# Mutating a minibinder against a DUF6898 domain-containing protein

The target is a DUF6898 domain-containing protein from Rhodospirillales.

Target sequence: MAGDIDVGEVLFEFIRVGNAVKVTAFHVPTLTEISIVGARGASEAHLKLLGLKRLEYVLAKQRGEG

Starting binder: MRYVIISVPSEGGKLSRGELREIFERLLSVFRRASRRGGLRERRRLALRLMRIFRRAVERNDDPDARELYREFRSKLERIVEQ

Folding the sequences together gives this model.
């Protein structure tokens, strides 16, 4: 189906490093991985949103949508 | 664009048996869907990544039941890789 690229799984891992949190987002369909660093006090929802924004940018770049 | 989000914490307290089973089933479903696209090398790479993620989750509850669940996960992924 032409719309299958809109459905995919993203795996998040959170690793506490001192007073920061390393957030890794892995997009399974493309095997694309990105990482961001957030503040220890930031909410999980906020960190996921930031990770998703970074991932979407990278995925769009891969598809030439820029 | 819509994503199905699976969060696997890498630190914190123990995961309940139900949480481990849910992660197991979600990762397995992801693998089945994704393995349809690649050849053997790509399937192996994804399987190794998913096994590492699940092993990290299981190790928080390092006990016989949790280790058995990991063995079951590994066996299922290896079977799918072989088709």
């Amino acid at each position: 189906m032409a719309g299958d690229i809109d459905v995919g799984e993203v795996l998040f891992e959170f690793i506490r490093v001192g007073n920061a949190v390393k957030v890794t987002a892995f997009h399974v369909p493309t095997l694309t991985e990105i990482s961001i660093v957030g503040a220890r006090g930031a909410s999980e929802a906020h960190l996921k949103l930031l990770g998703l924004k970074r991932l979407e940018y990278v995925l769009a770049k891969q598809r030439g949508e820029g | 664009m819509r994503y199905v989000i699976i969060s696997v914490p890498s630190e914190g307290g123990k995961l309940s048996r139900g949480e481990l089973r849910e992660i197991f089933e979600r990762l397995l479903s992801v693998f089945r869907r994704a393995s349809r696209r690649g050849g053997l090398r790509e399937r192996r790479r994804l399987a190794l990544r998913l096994m590492r993620i699940f092993r990290r989750a299981v190790e928080r509850n390092d006990d016989p039941d949790a280790r058995e669940l990991y063995r079951e996960f590994r066996s299922k992924l290896e079977r799918i890789v072989e088709q």

All structures and binding outcomes here are computed predictions, not measurements.

## The binder's first strand

Versus the starting design, I6L is predicted to bind about equally well. Binder I6 rests against target E9 and L11 while its backbone hydrogen-bonds to target V10 and F12. The leucine mutant cannot be placed reliably on the target, so its contacts offer no explanation. The starting design remains the running best.

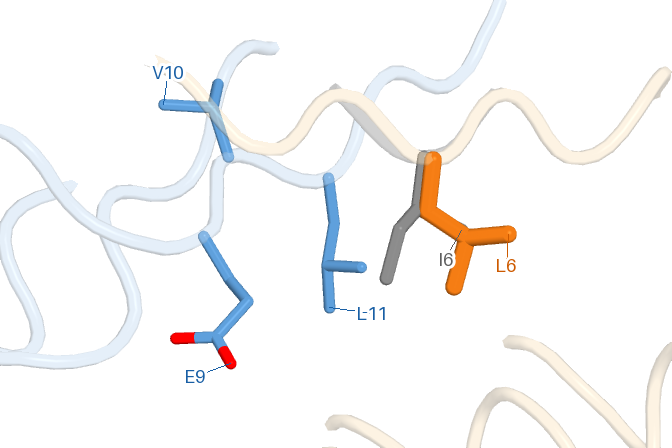
I6L beside target E9, V10 and L11, with the old side chain in gray, the new one in orange and target residues in blue. The close-ups each come from a single predicted structure, whose polar contacts are dashed; the discussion ignores those that don't recur across predictions.

The S7W mutant is set against the running best, and its predicted binding is superior. Binder S7 hydrogen-bonds to target K48, whereas tryptophan lies against target F14 and E44 and hydrogen-bonds to the latter. The large ring probably helps by burying surface that serine cannot reach. The pose also shifts, moving the strand pairing by two residues: binder V4 now pairs with target V10 and F12 instead of G8 and V10. S7W is carried forward.

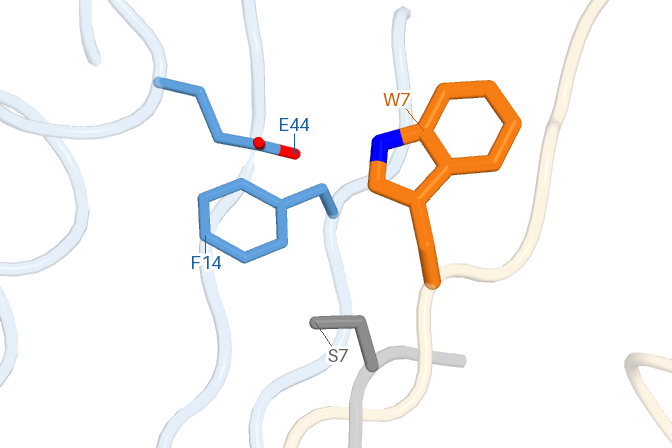
S7W with target F14 and E44, the old binder laid onto the new pose.

V4R, in the same strand, is predicted to disfavor binding. Binder V4 touches target E9 and L11. The arginine meets target V7 and E9 instead, and its backbone slips back to pair with target G8 and V10. A long, charged side chain may suit the nonpolar surface of target L11 less well than a compact valine does. V4 stays.

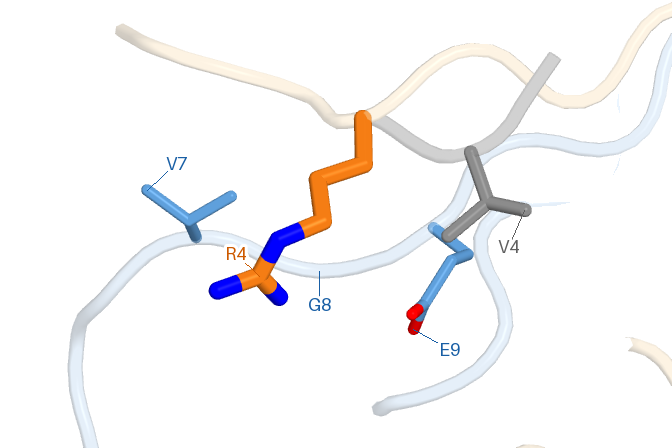
V4R with target V7, G8 and E9, the old binder laid onto the new pose.

## The helices against the target's sheet

Carrying R33M+R49H, the binder is expected to attach less firmly. Binder R33, in the first helix, forms a salt bridge with target E9. Binder R49, in the second, leans on target F26 and bridges to target E33. Neither replacement offers a dependable positive charge, which may explain the decline, but the mutant's pose is uncertain and the two effects cannot be separated here. Both mutations are dropped.

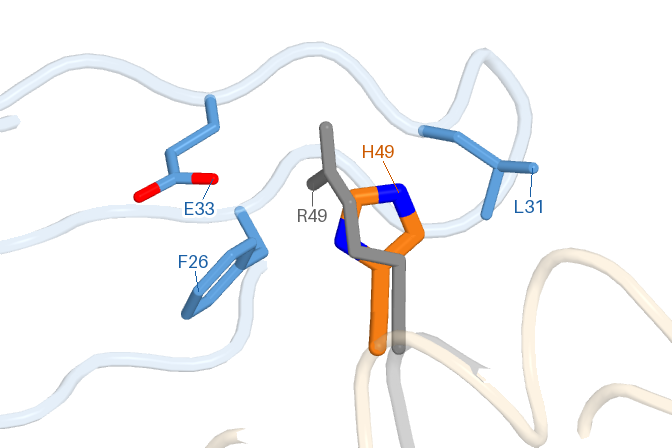
R49H with target F26, L31 and E33.

For L27K, the direction of predicted binding is steeply downward. Binder L27, in the first helix, makes a hydrophobic contact with target L11. No trustworthy pose emerges for the lysine mutant, although the cost of burying a charge at a nonpolar contact is a plausible cause. L27 is retained.

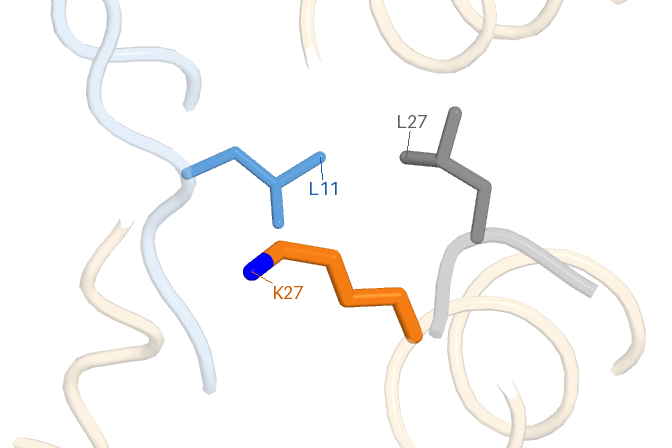
L27K with target L11.

## Where the strand meets the loop

Versus the running best, P9D is predicted to bind far better. Binder P9, in the loop after the first strand, only grazes target F14. Aspartate settles against target R16, forming a salt bridge and hydrogen bonds that involve the backbones of both residues. The gain probably combines a complementary charge with a backbone NH, which proline lacks. Elsewhere, binder R2 gains a salt bridge to target E9, and binder I5 reaches target F14 and E44. P9D joins S7W in the running best.

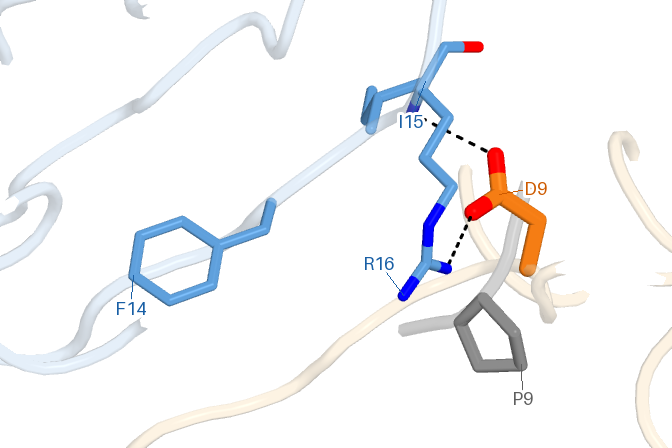
P9D with target F14, I15 and R16.

Set against this running best, the W7A mutant shows far inferior predicted binding. Binder W7 by now nestles among target F14, R16, V21 and L47 and hydrogen-bonds to target E44. Alanine keeps only the F14 contact, and binder R2 loses its hold on target E9 and V10. As with serine, a small side chain seems to leave this pocket unfilled. W7 stays.

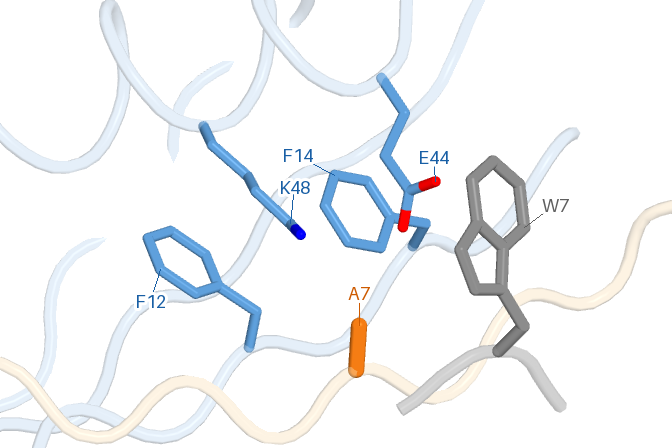
W7A with target F12, F14, E44 and K48, the old binder laid onto the new pose.

## The first helix and the neighboring strand

R33I, in the binder's first helix, is predicted to disfavor binding strongly. The arginine lies along target E9 and pairs with its charge, while the isoleucine mutant has no well-defined placement. Both mutants with a nonpolar residue at binder position 33 fare poorly, which suggests that the salt bridge matters. R33 is kept.

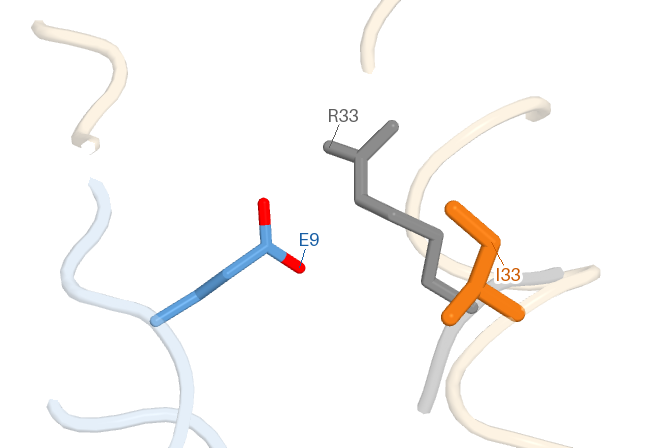
R33I with target E9, the mutant laid onto the earlier design's pose.

Carrying R2P+W7A, the binder is expected to attach far less firmly. Binder R2 pairs through its backbone with target G8 and V10 and forms a salt bridge with target E9, but proline merely brushes target V7 and G8. The alanine at binder position 7 hardly reaches the target, and the strand slides so that binder V8, in place of V4, pairs with target F12. Since W7A alone is already very costly, the share due to proline is unknown. Neither mutation is kept.

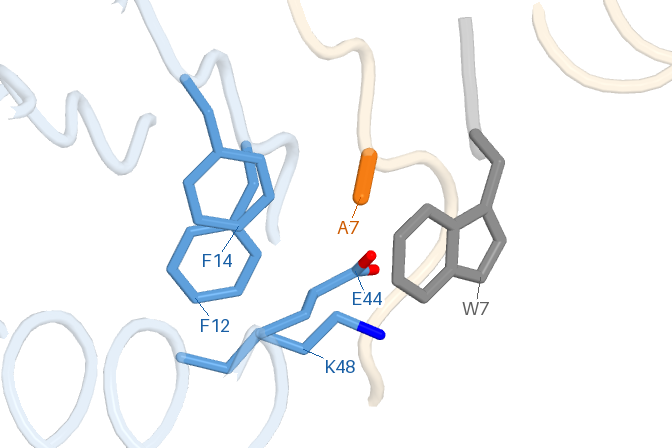
W7A in the R2P+W7A mutant with target F12, F14, E44 and K48, the old binder laid onto the new pose.

With A34V, predicted binding moves sharply downward. Binder A34, in the first helix, is only just within reach of target V28, and valine makes fuller contact with it. Farther away, binder E11 loses its salt bridge to target R16, while binder R49 trades a hydrogen bond to the backbone of target L31 for a salt bridge to target E33. The branched side chain may nudge the helices out of place, but the contacts do not clearly explain so large a loss. A34 stays.

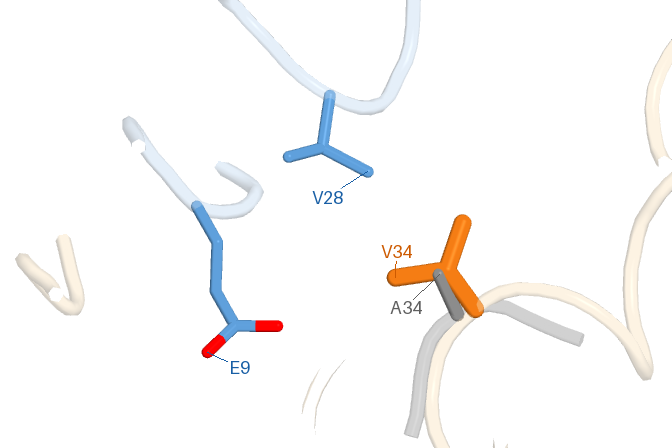
A34V with target E9 and V28.

## The second helix

Versus the running best, N61Q is predicted to bind about as well. Neither asparagine nor the slightly longer glutamine makes lasting contact with the target from this position in the binder's second helix, which fits the neutral result. The running best is unchanged.

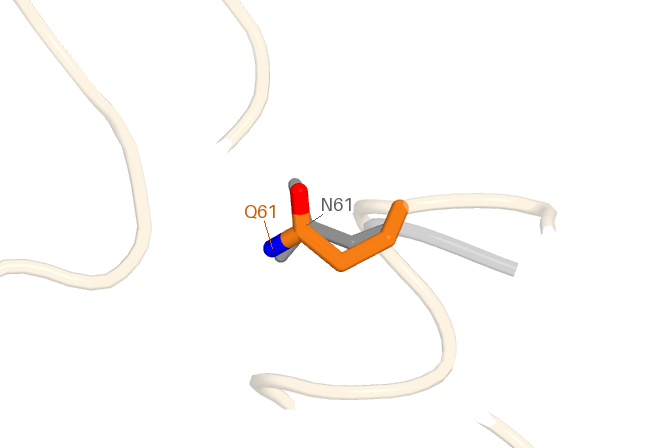
N61Q, with no target residue close enough to be drawn.

When the L46M mutant is set against the running best, its modelled binding is inferior. Binder L46 covers a hydrophobic patch formed by target F26, V28 and L31. Methionine keeps the latter two contacts and loses F26, so the branched leucine appears to fit the patch better than a flexible, unbranched chain. L46 is retained.

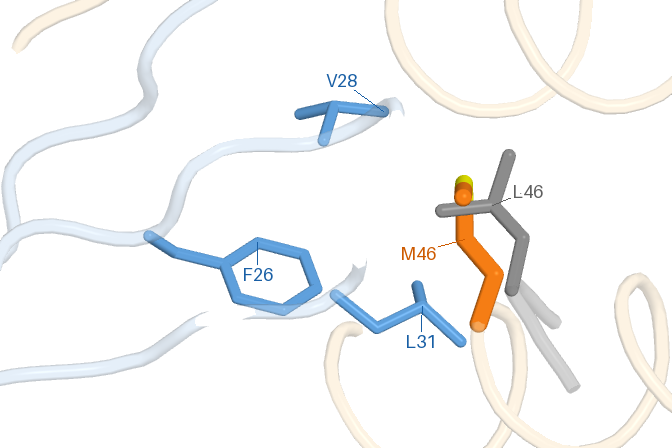
L46M with target F26, V28 and L31.

## Along the paired strand and into the loop

R2P+I6L, both within the binder's first strand, is predicted to disfavor binding heavily. Proline keeps a backbone hydrogen bond to target V10 but loses the one to G8, along with the salt bridge to E9. Leucine preserves the pairing with target F12 and F14 and the contact with L11, but no longer touches E13. Binder W7 also loses target V21 and L47. Weaker pairing at the proline is a plausible cause, although neither mutation is tested alone in this background. Both are discarded.

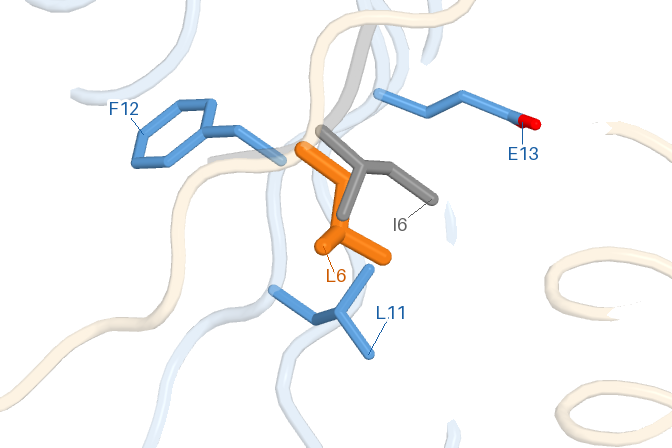
I6L in the R2P+I6L mutant with target L11, F12 and E13.

With I6V+L46E, the binder is expected to hold the target much less firmly. Valine shortens the binder side chain that touches target L11 and E13, and glutamate puts a charge where leucine meets target F26, V28 and L31. Either could do harm, and the modelled pose is too uncertain to show what happens. The running best stands.

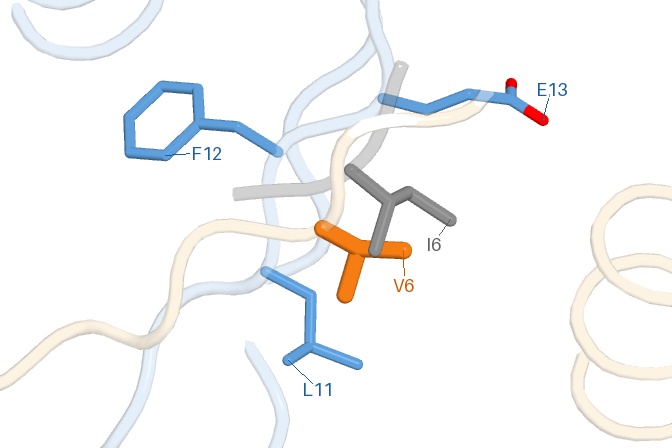
I6V with target L11, F12 and E13.

For E11S, predicted binding falls a long way. Binder E11, in the loop, forms salt bridges with target R16 and R40. Serine still touches target R16 and hydrogen-bonds to its backbone, but pairs with neither charge. Binder I5 also loses target F14 and E44, so the decline may reflect a wider loosening in this design as well as the missing charge. E11 is kept.

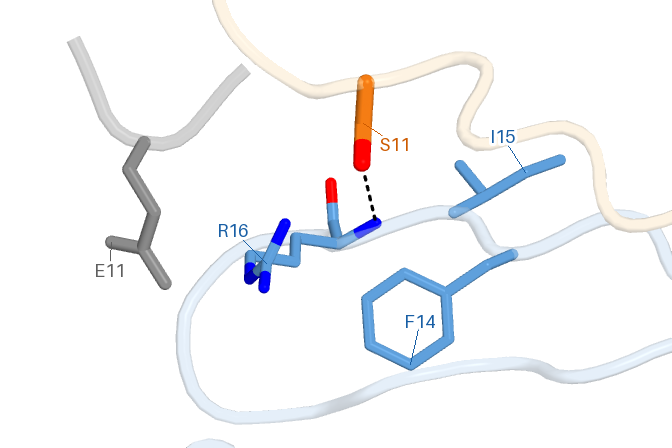
E11S with target F14, I15 and R16, the old binder laid onto the new pose.

## The helices and the loop region

Versus the running best, R49V+R56H is predicted to bind better. Both positions lie in the binder's second helix. Valine keeps the arginine's contact with target F26 and gives up its hydrogen bond to the backbone of target L31. Histidine replaces salt bridges to target E13 and E33 with a hydrogen bond to E13 and a contact with target I15. Shorter side chains may let the helix sit more snugly on the sheet, as a new contact between binder I53 and target E13 suggests. Neither mutation can be credited alone, and both are carried forward.

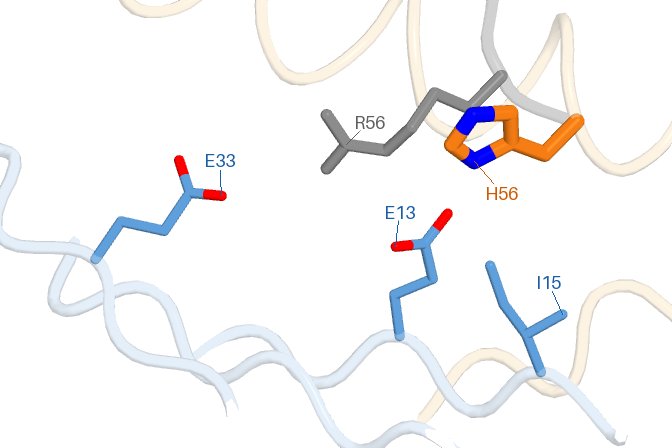
R56H with target E13, I15 and E33.

The E11S+L77I mutant is compared with the new running best, and its predicted binding is essentially indistinguishable. Serine again gives up the salt bridges to target R16 and R40, while binder position 77, in the third helix, has no persistent target contact with either side chain. The contacts do not explain why E11S is tolerated here, and either L77I or the altered second helix could be responsible. The pair is not adopted.

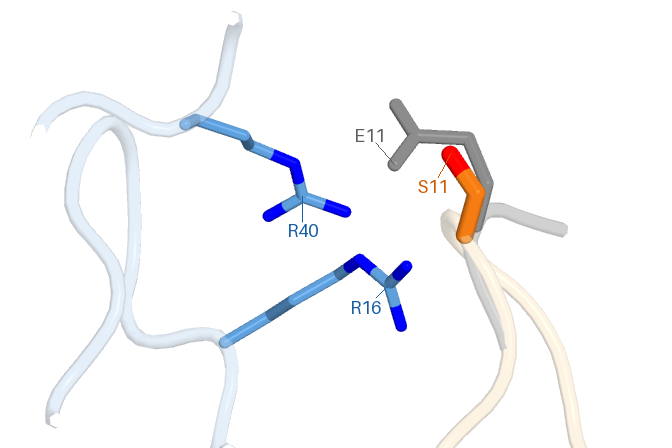
E11S in the E11S+L77I mutant with target R16 and R40.

W7A+V8I, where the binder's strand turns into the loop, is predicted to disfavor binding greatly. Of the tryptophan's contacts, alanine retains only target F14. Isoleucine adds a backbone hydrogen bond to target R16 but loses valine's packing against target E13 and I15, and binder D9 loses hydrogen bonds to target R16. The result agrees with the other W7A mutants and leaves the effect of V8I itself unresolved. Neither mutation is kept.

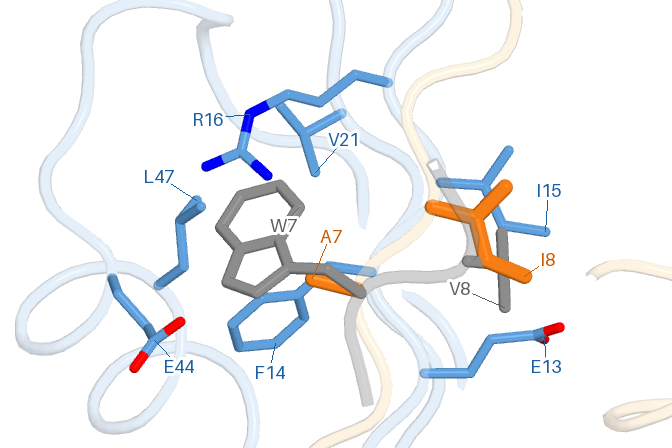
W7A+V8I with target E13, F14, I15, R16, V21, E44 and L47.

## The whole interface

The overall best design carries S7W+P9D+R49V+R56H. It is predicted to bind far better than the starting design, and its interface is modelled with confidence.

Final binder: MRYVIIWVDSEGGKLSRGELREIFERLLSVFRRASRRGGLRERRRLALVLMRIFRHAVERNDDPDARELYREFRSKLERIVEQ

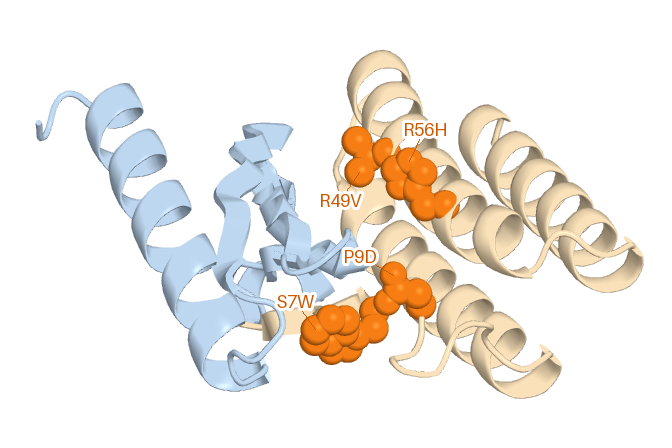
The final complex, with the target in pale blue, the binder in pale orange and the side chains that differ from the start as orange spheres.

The predictions favor a binder that extends the target's sheet, with binder R2, V4, I6 and V8 pairing backbone to backbone along target G8, V10, F12 and F14. The clearest gains come at the end of this strand. Binder position 7 does best with a large aromatic side chain, a tryptophan that fills the pocket around target F14, V21 and L47 and hydrogen-bonds to target E44. Binder position 9 does best with an aspartate that engages target R16 through both charge and backbone. An acidic residue at binder position 11 complements target R16 and R40, though its importance depends on the rest of the design.

On the helices, the predictions favor leucines at binder positions 27 and 46 against the target's hydrophobic surface, an arginine at 33 facing target E9, and a small alanine at 34. Valine and histidine at binder positions 49 and 56 are preferred, as a pair, over the arginines, even at the expense of salt bridges.

The changes to avoid, by these predictions, are shrinking binder W7, putting a charge at binder V4 or L27, removing the charge of binder R33, enlarging binder A34 to valine and exchanging binder L46 for methionine. Proline at binder position 2 and glutamate at 46 also look risky, although each appears only alongside another mutation.